Client: A helix on this target carries a lysine, with a charged tip on a long, greasy stem. What suits the surface around it? The target is a bacterial DUF3764 domain-containing protein: MAKFALIKFKINNDFHDWEQVFYSHQPLARQAGILELFHAKQADDPSSVAVLMTASSFDVFDDFMKNAAEEIASSGHILESTEVTMYEN

The starting nanobody is: EVQLVESGGGLVQPGGSLTLSCAASGSNLSDTSAAWYRQAPGKKRELVAGISGNGKIRYMDSVKGRFTISRDNAKNSVYLQMNSLRAEDTAVYYCTAFIKPRDPSIWRWYWGQGTLVTVSS

Computed backbone of the complex, before any changes:
């Protein structure tokens, strides 16, 4: 059974600048067992971003989330705007 | 029920020091991301200092060398030591932490009510 995290947040920079930093973090995410399925800006609000990630367990996401805030903040991601909703199939 | 409660604010002279405390209840702050924000009258809320779950620390440029963020897992608390205070540090200071409570099981930033720091001669 796959597990998913839908991560919604605001950015304080251009989407493509945020995206370059996001790409730079993906090798470490994959090493932690987390694979990105999509990322996109909201069509009529480009400062609003959504990312969908998958992993084999919710514990993988919990461990990642406990440590990610500092690295994420350098990307333009506004930390206090973040909401993460968990899904499974 | 997750609650964050700040304390330690007050009136202090320029050049003085204060220690702000943030105590959590209803959840454990150990190995979570936590931060101090401040909001001065007529200004937007801004990040002052942050500490990640693995202990990485960052500061806004204007407070580097003067403020120190720390965590005490035994007391379930986060602190902000503020030294060499200036008039422009006057603000309401808010503690926040990125927490996933057991119910609902959603990661969110929780916020305290704030504590006022006034730096005035």
């Amino acid at each position: 059974m796959a597990k998913f995290a839908l991560i919604k947040f605001k950015i304080n920079n251009d989407f493509h600048d945020w995206e370059q930093v996001f790409y730079s973090h993906q090798p470490l995410a994959r090493q932690a067992g987390i694979l990105e399925l999509f990322h996109a800006k909201q069509a009529d609000d480009p400062s609003s971003v959504a990312v969908l990630m998958t992993a084999s367990s919710f514990d993988v996401f919990d461990d990642f989330m406990k440590n990610a805030a500092e690295e994420i903040a350098s990307s333009g991601h506004i930390l206090e705007s973040t909401e993460v909703t968990m899904y499974e199939n | 029920e997750v609650q964050l409660v700040e304390s330690g604010g007050g009136l202090v002279q320029p050049g003085g020091s204060l220690t702000l405390s943030c105590a959590a209840s209803g959840s454990n702050l150990s190995d979570t991301s936590a931060a101090w924000y401040r909001q001065a009258p007529g200004k937007k809320r801004e990040l002052v200092a942050g500490i990640s779950g693995n202990g990485k620390i960052r500061y806004m440029d204007s407070v580097k060398g003067r403020f120190t963020i720390s965590r005490d897992n035994a007391k379930n608390s986060v602190y902000l030591q503020m030294n060499s205070l200036r008039a422009e540090d006057t603000a309401v200071y808010y503690c926040t932490a990125f927490i996933k409570p057991r119910d609902p099981s959603i990661w969110r930033w929780y916020w305290g009510q704030g504590t006022l720091v006034t730096v005035s001669s």

Consultant: Structures and outcomes here are all computed, with none tested by experiment. Numbering runs sequentially along each chain, without an antibody scheme. Each variant is compared with the parent sequence, meaning the best design so far.

Client: Say we put S30R into the binder's CDR1. Gain, loss, or no real change?

Consultant: The starting design has no reliable docked position, so its contacts are unknown. No real change is predicted, and the placement stays uncertain.

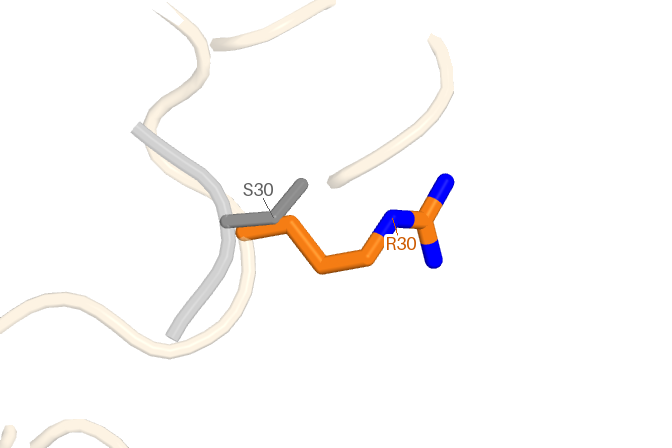
S30R, with no target residue near enough to draw; close-ups show the old side chain gray, the new one orange and target residues blue. Only one of the repeated predictions is pictured each time, with dashes for its possible hydrogen bonds; the discussion ignores those that don't recur across predictions.

Client: Is W109V, in CDR3, harmful or helpful?

Consultant: Harmful, by prediction. Neither version docks convincingly, so contacts cannot explain it.

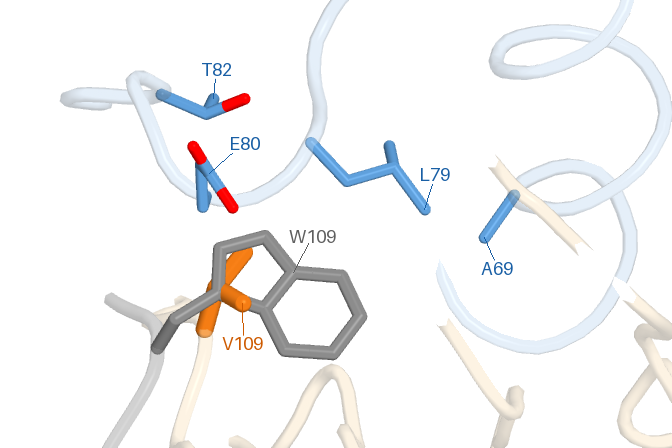
W109V beside target Leu79, Glu80 and Thr82.

Client: Rank W109F against the parent sequence.

Consultant: Their predicted binding looks equivalent. The complex remains uncertain, but phenylalanine may preserve something valine lacks, such as a flat ring.

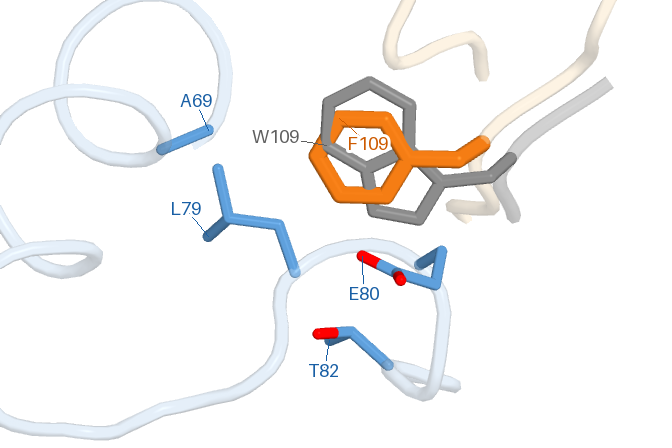
W109F beside target Leu79, Glu80 and Thr82.

Client: In which direction does W109N push binding?

Consultant: Downward, in the prediction. There are still no dependable contacts, though a small polar amide is plausibly a poor substitute for a ring.

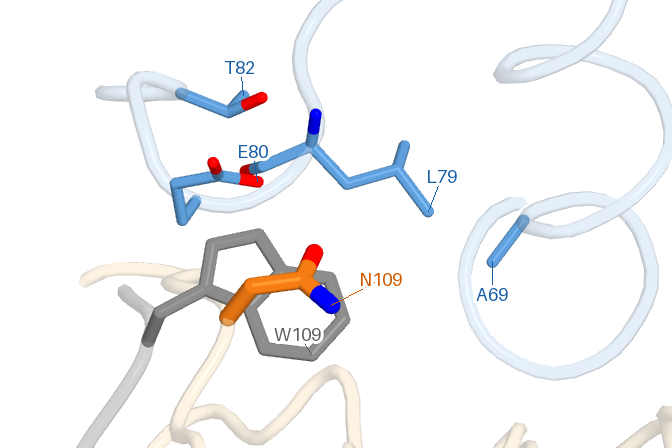
W109N beside target Leu79, Glu80 and Thr82.

Client: Suppose we use the longer amide, W109Q. Gain or loss?

Consultant: A predicted loss, again without a settled placement. Extra reach apparently cannot replace an aromatic face.

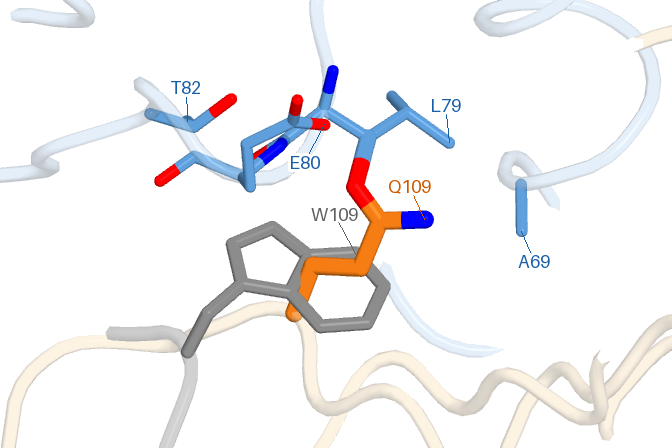
W109Q beside target Leu79, Glu80 and Thr82.

Client: Does W107M, also in CDR3, help or harm?

Consultant: It is expected to harm binding. Flexible methionine may lack the necessary bulk, but the docking is too uncertain to tell.

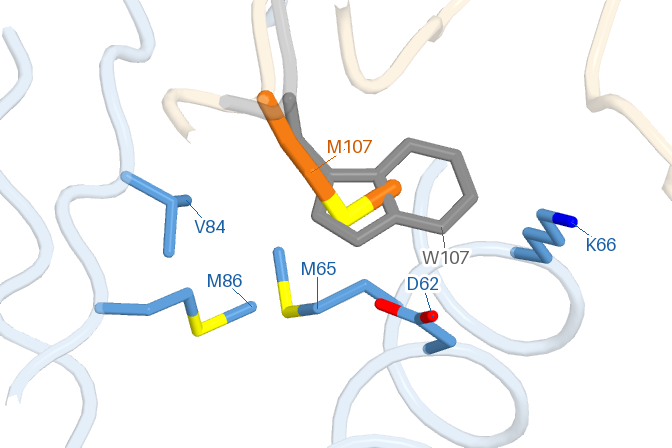
W107M among target Asp62, Met65, Lys66, Val84 and Met86.

Client: Which binds more strongly, T32N in CDR1 or the still unchanged parent sequence?

Consultant: The variant is predicted to be stronger, and T32N is carried forward. The binder now has a credible placement, with Asn32 just grazing target Lys66, that helical lysine. So faint a contact explains little; the swap may act through loop shape.

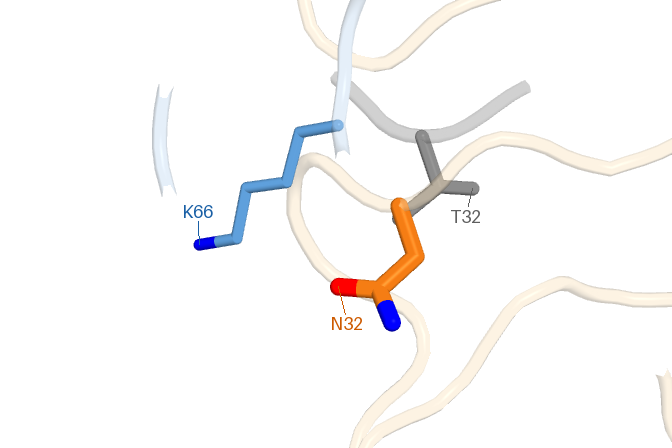
T32N near target Lys66.

Client: Ser52 in CDR2 rests against target Glu70. Which way does S52N move binding?

Consultant: Nowhere; predicted binding stays put. Asparagine only brushes target Lys66, Asn67 and Glu70, probably too lightly to matter.

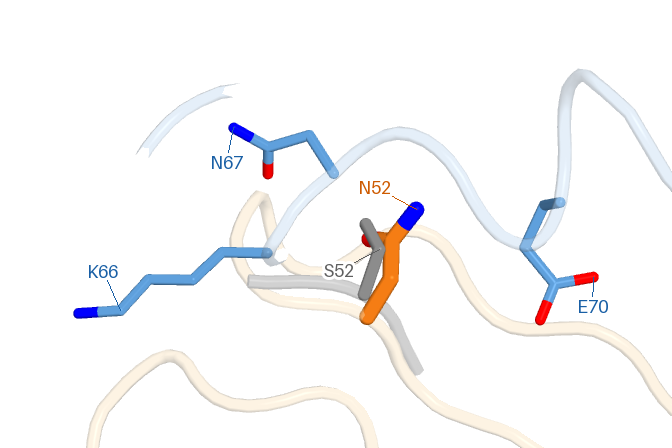
S52N near target Lys66, Asn67 and Glu70.

Client: Arg108 in CDR3 forms a salt bridge with target Glu83. Is R108Y a gain or a loss?

Consultant: A computed loss, and the binder's placement becomes unreliable again. Neutral tyrosine cannot replace the charge pairing, which is the likely cost.

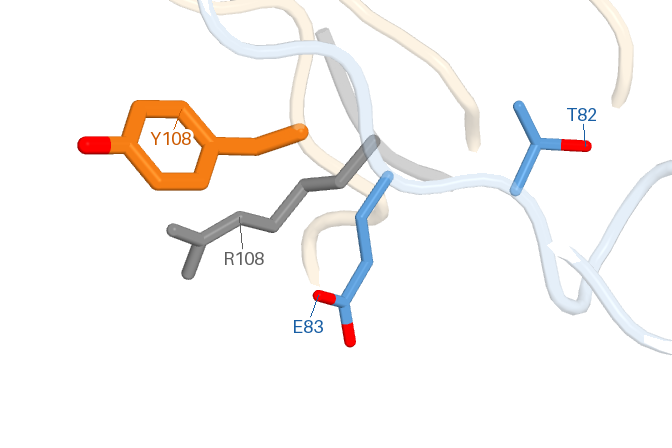
R108Y beside target Thr82 and Glu83.

Client: Back at binder Ser52, against target Glu70, is S52R helpful or harmful?

Consultant: Neither; it is modelled as roughly neutral. Arginine lies against target Asn67 and forms salt bridges with Glu70 and Glu71, but binder Tyr37 loses its hydrogen bond and packing with target Glu80. These changes may cancel.

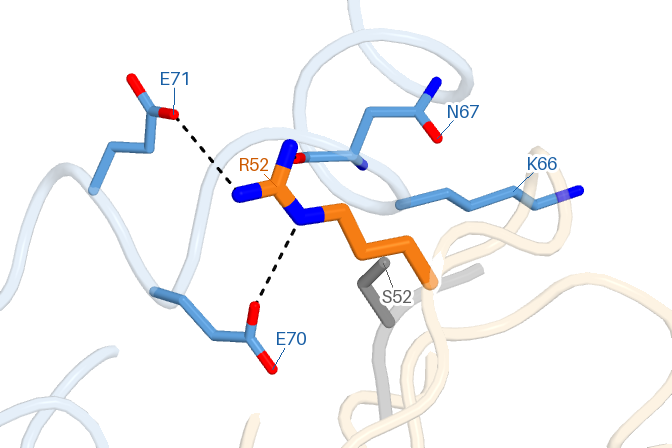
S52R near target Asn67, Glu70 and Glu71.

Client: Ser33 in CDR1 hydrogen-bonds to the backbone of target Lys66. How does S33P rank?

Consultant: It appears stronger in the prediction and joins the parent sequence. Proline gives up the hydrogen bond and nestles against Lys66. Its nonpolar ring may suit that residue's stem while stiffening the loop.

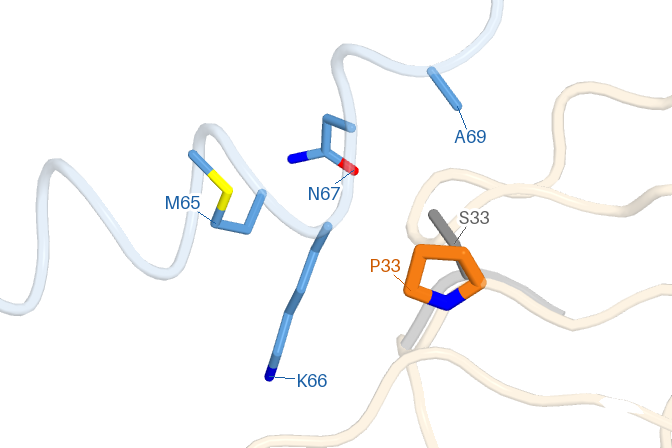
S33P near target Met65, Lys66, Asn67 and Ala69.

Client: Binder Trp109 now leans on target Leu79 and Glu80, and hydrogen-bonds to the Leu79 backbone. Where does W109Y send binding?

Consultant: Upward, by prediction, so it is kept. Tyrosine packs against both residues without that bond. With phenylalanine neutral and the nonaromatic swaps worse in the starting design, a ring seems to be what matters. The contacts do not explain tyrosine's edge.

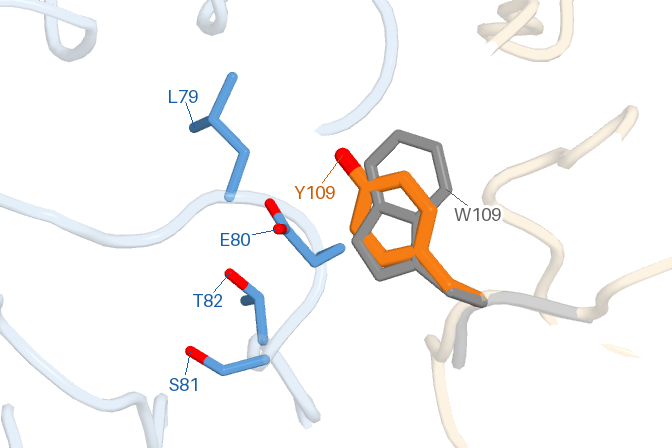
W109Y beside target Leu79, Glu80, Ser81 and Thr82.

Client: Binder Ser52 now only skims target Lys66 and Asn67. Say we make S52N in this background. Any change?

Consultant: No real change is expected, so serine stays. Asparagine meets target Asn67 and hydrogen-bonds to its backbone, perhaps merely replacing bonds to water.

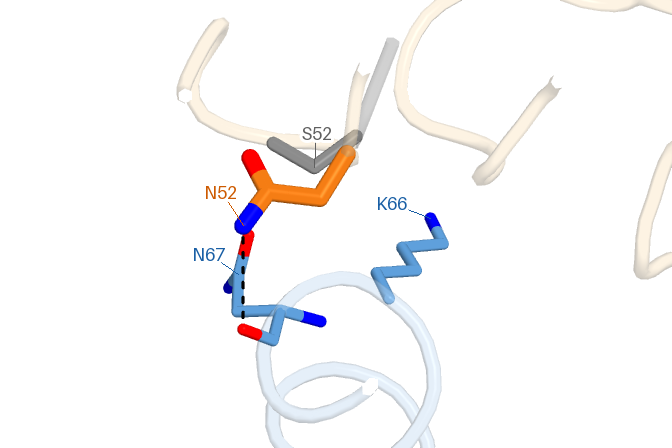
S52N near target Lys66 and Asn67.

Client: Binder Trp107 contacts target Asp62, Met65, Lys66 and Val84, hydrogen-bonds to Asp62, and pairs backbones with Val84. Is W107F harmful or helpful?

Consultant: Very harmful, the prediction says. Phenylalanine keeps the backbone pairing and the packing against Asp62 and Val84, but loses Met65, Lys66 and the bond to Asp62. Since methionine also fares worse here, tryptophan's broad double ring is probably needed to span helix and strand.

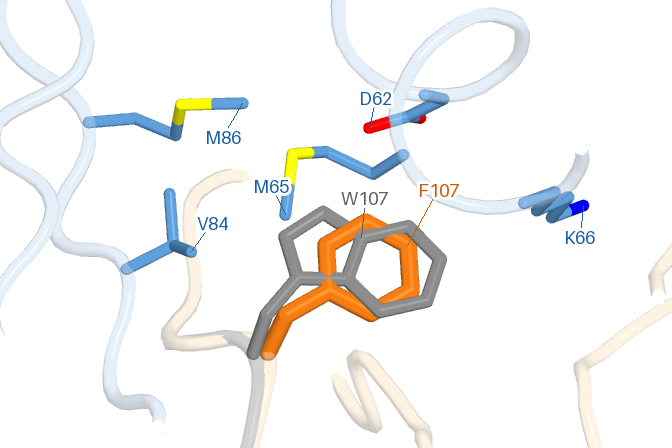
W107F among target Asp62, Met65, Lys66, Val84 and Met86.

Client: Binder Pro33 sits against target Lys66. Rank P33S against the parent sequence.

Consultant: The parent sequence is predicted to bind far more strongly. Serine makes only glancing contact with target Lys66 and Ala69, without regaining its earlier hydrogen bond. That supports a role for proline's packing or rigidity.

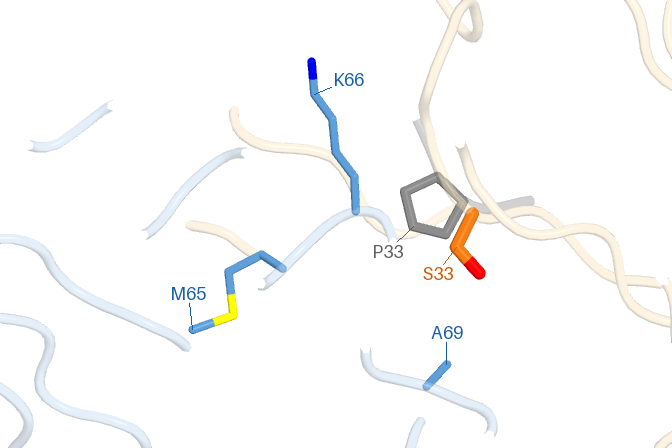
P33S near target Met65, Lys66 and Ala69.

Client: Pro104 in CDR3 has no lasting contact with the target. In which direction does P104S push binding?

Consultant: Sharply upward in the prediction, and the swap is kept. Serine makes no consistent contact either, but binder Ser105 now forms a backbone hydrogen bond with target Met86, and binder Trp107 packs against that methionine. Target Asp62 loses its salt bridge to binder Lys100 and its hydrogen bond to Trp107. Removing proline may free the loop to lie along the target's strand, outweighing those losses.

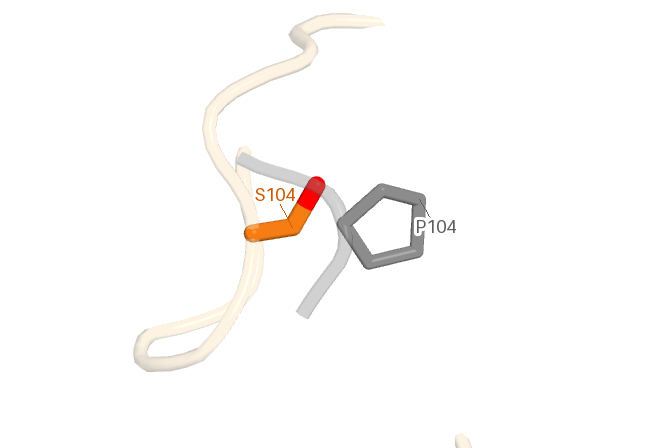
P104S, with no target residue near enough to draw.

Client: Which design is best overall?

Consultant: The one carrying T32N/S33P/P104S/W109Y, which has a confidently modelled interface and is predicted to bind far better than the start: EVQLVESGGGLVQPGGSLTLSCAASGSNLSDNPAAWYRQAPGKKRELVAGISGNGKIRYMDSVKGRFTISRDNAKNSVYLQMNSLRAEDTAVYYCTAFIKPRDSSIWRYYWGQGTLVTVSS

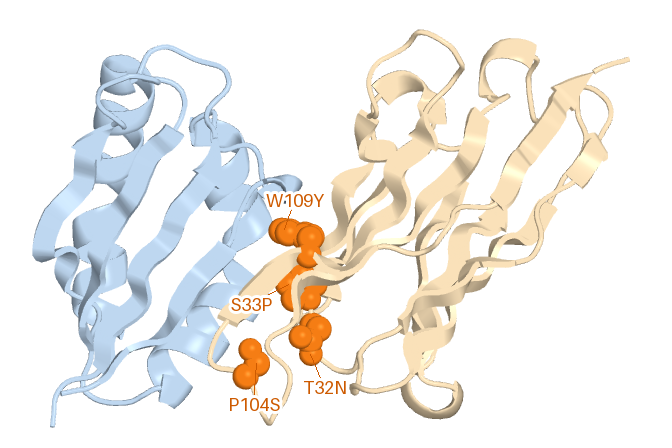
The final complex, with the target pale blue, the binder pale orange and the side chains that differ from the start as orange spheres.

Client: So what does this target want from a binder?

Consultant: The predictions favor a CDR3 that pairs backbones with the target's strand, Ser105 with Met86 and Trp107 with Val84, and brings aromatic side chains. Tryptophan at 107 reaches from that strand to the helix, tyrosine at 109 covers target Leu79 and Glu80, and Phe98 meets target Met65 and Thr82. Framework Tyr37 and Trp111 also contact Glu80.

Along the helix, binder Asp31, Pro33 and Gly53 gather around target Lys66, Asn54 meets target Asn67, and Lys56 and Arg58 rest on target Glu70. Of these, only position 33 is probed by swaps, and proline is favored there. The predictions also prefer asparagine at binder position 32, serine at 104 and arginine at 108.

They argue against shrinking Trp107, removing the ring at 109 or putting tyrosine at 108, and extra polar contacts at 52 bring no evident benefit. Proline has to be judged by position: it is favored at 33, against the helix, and disfavored at 104, where the loop approaches the strand.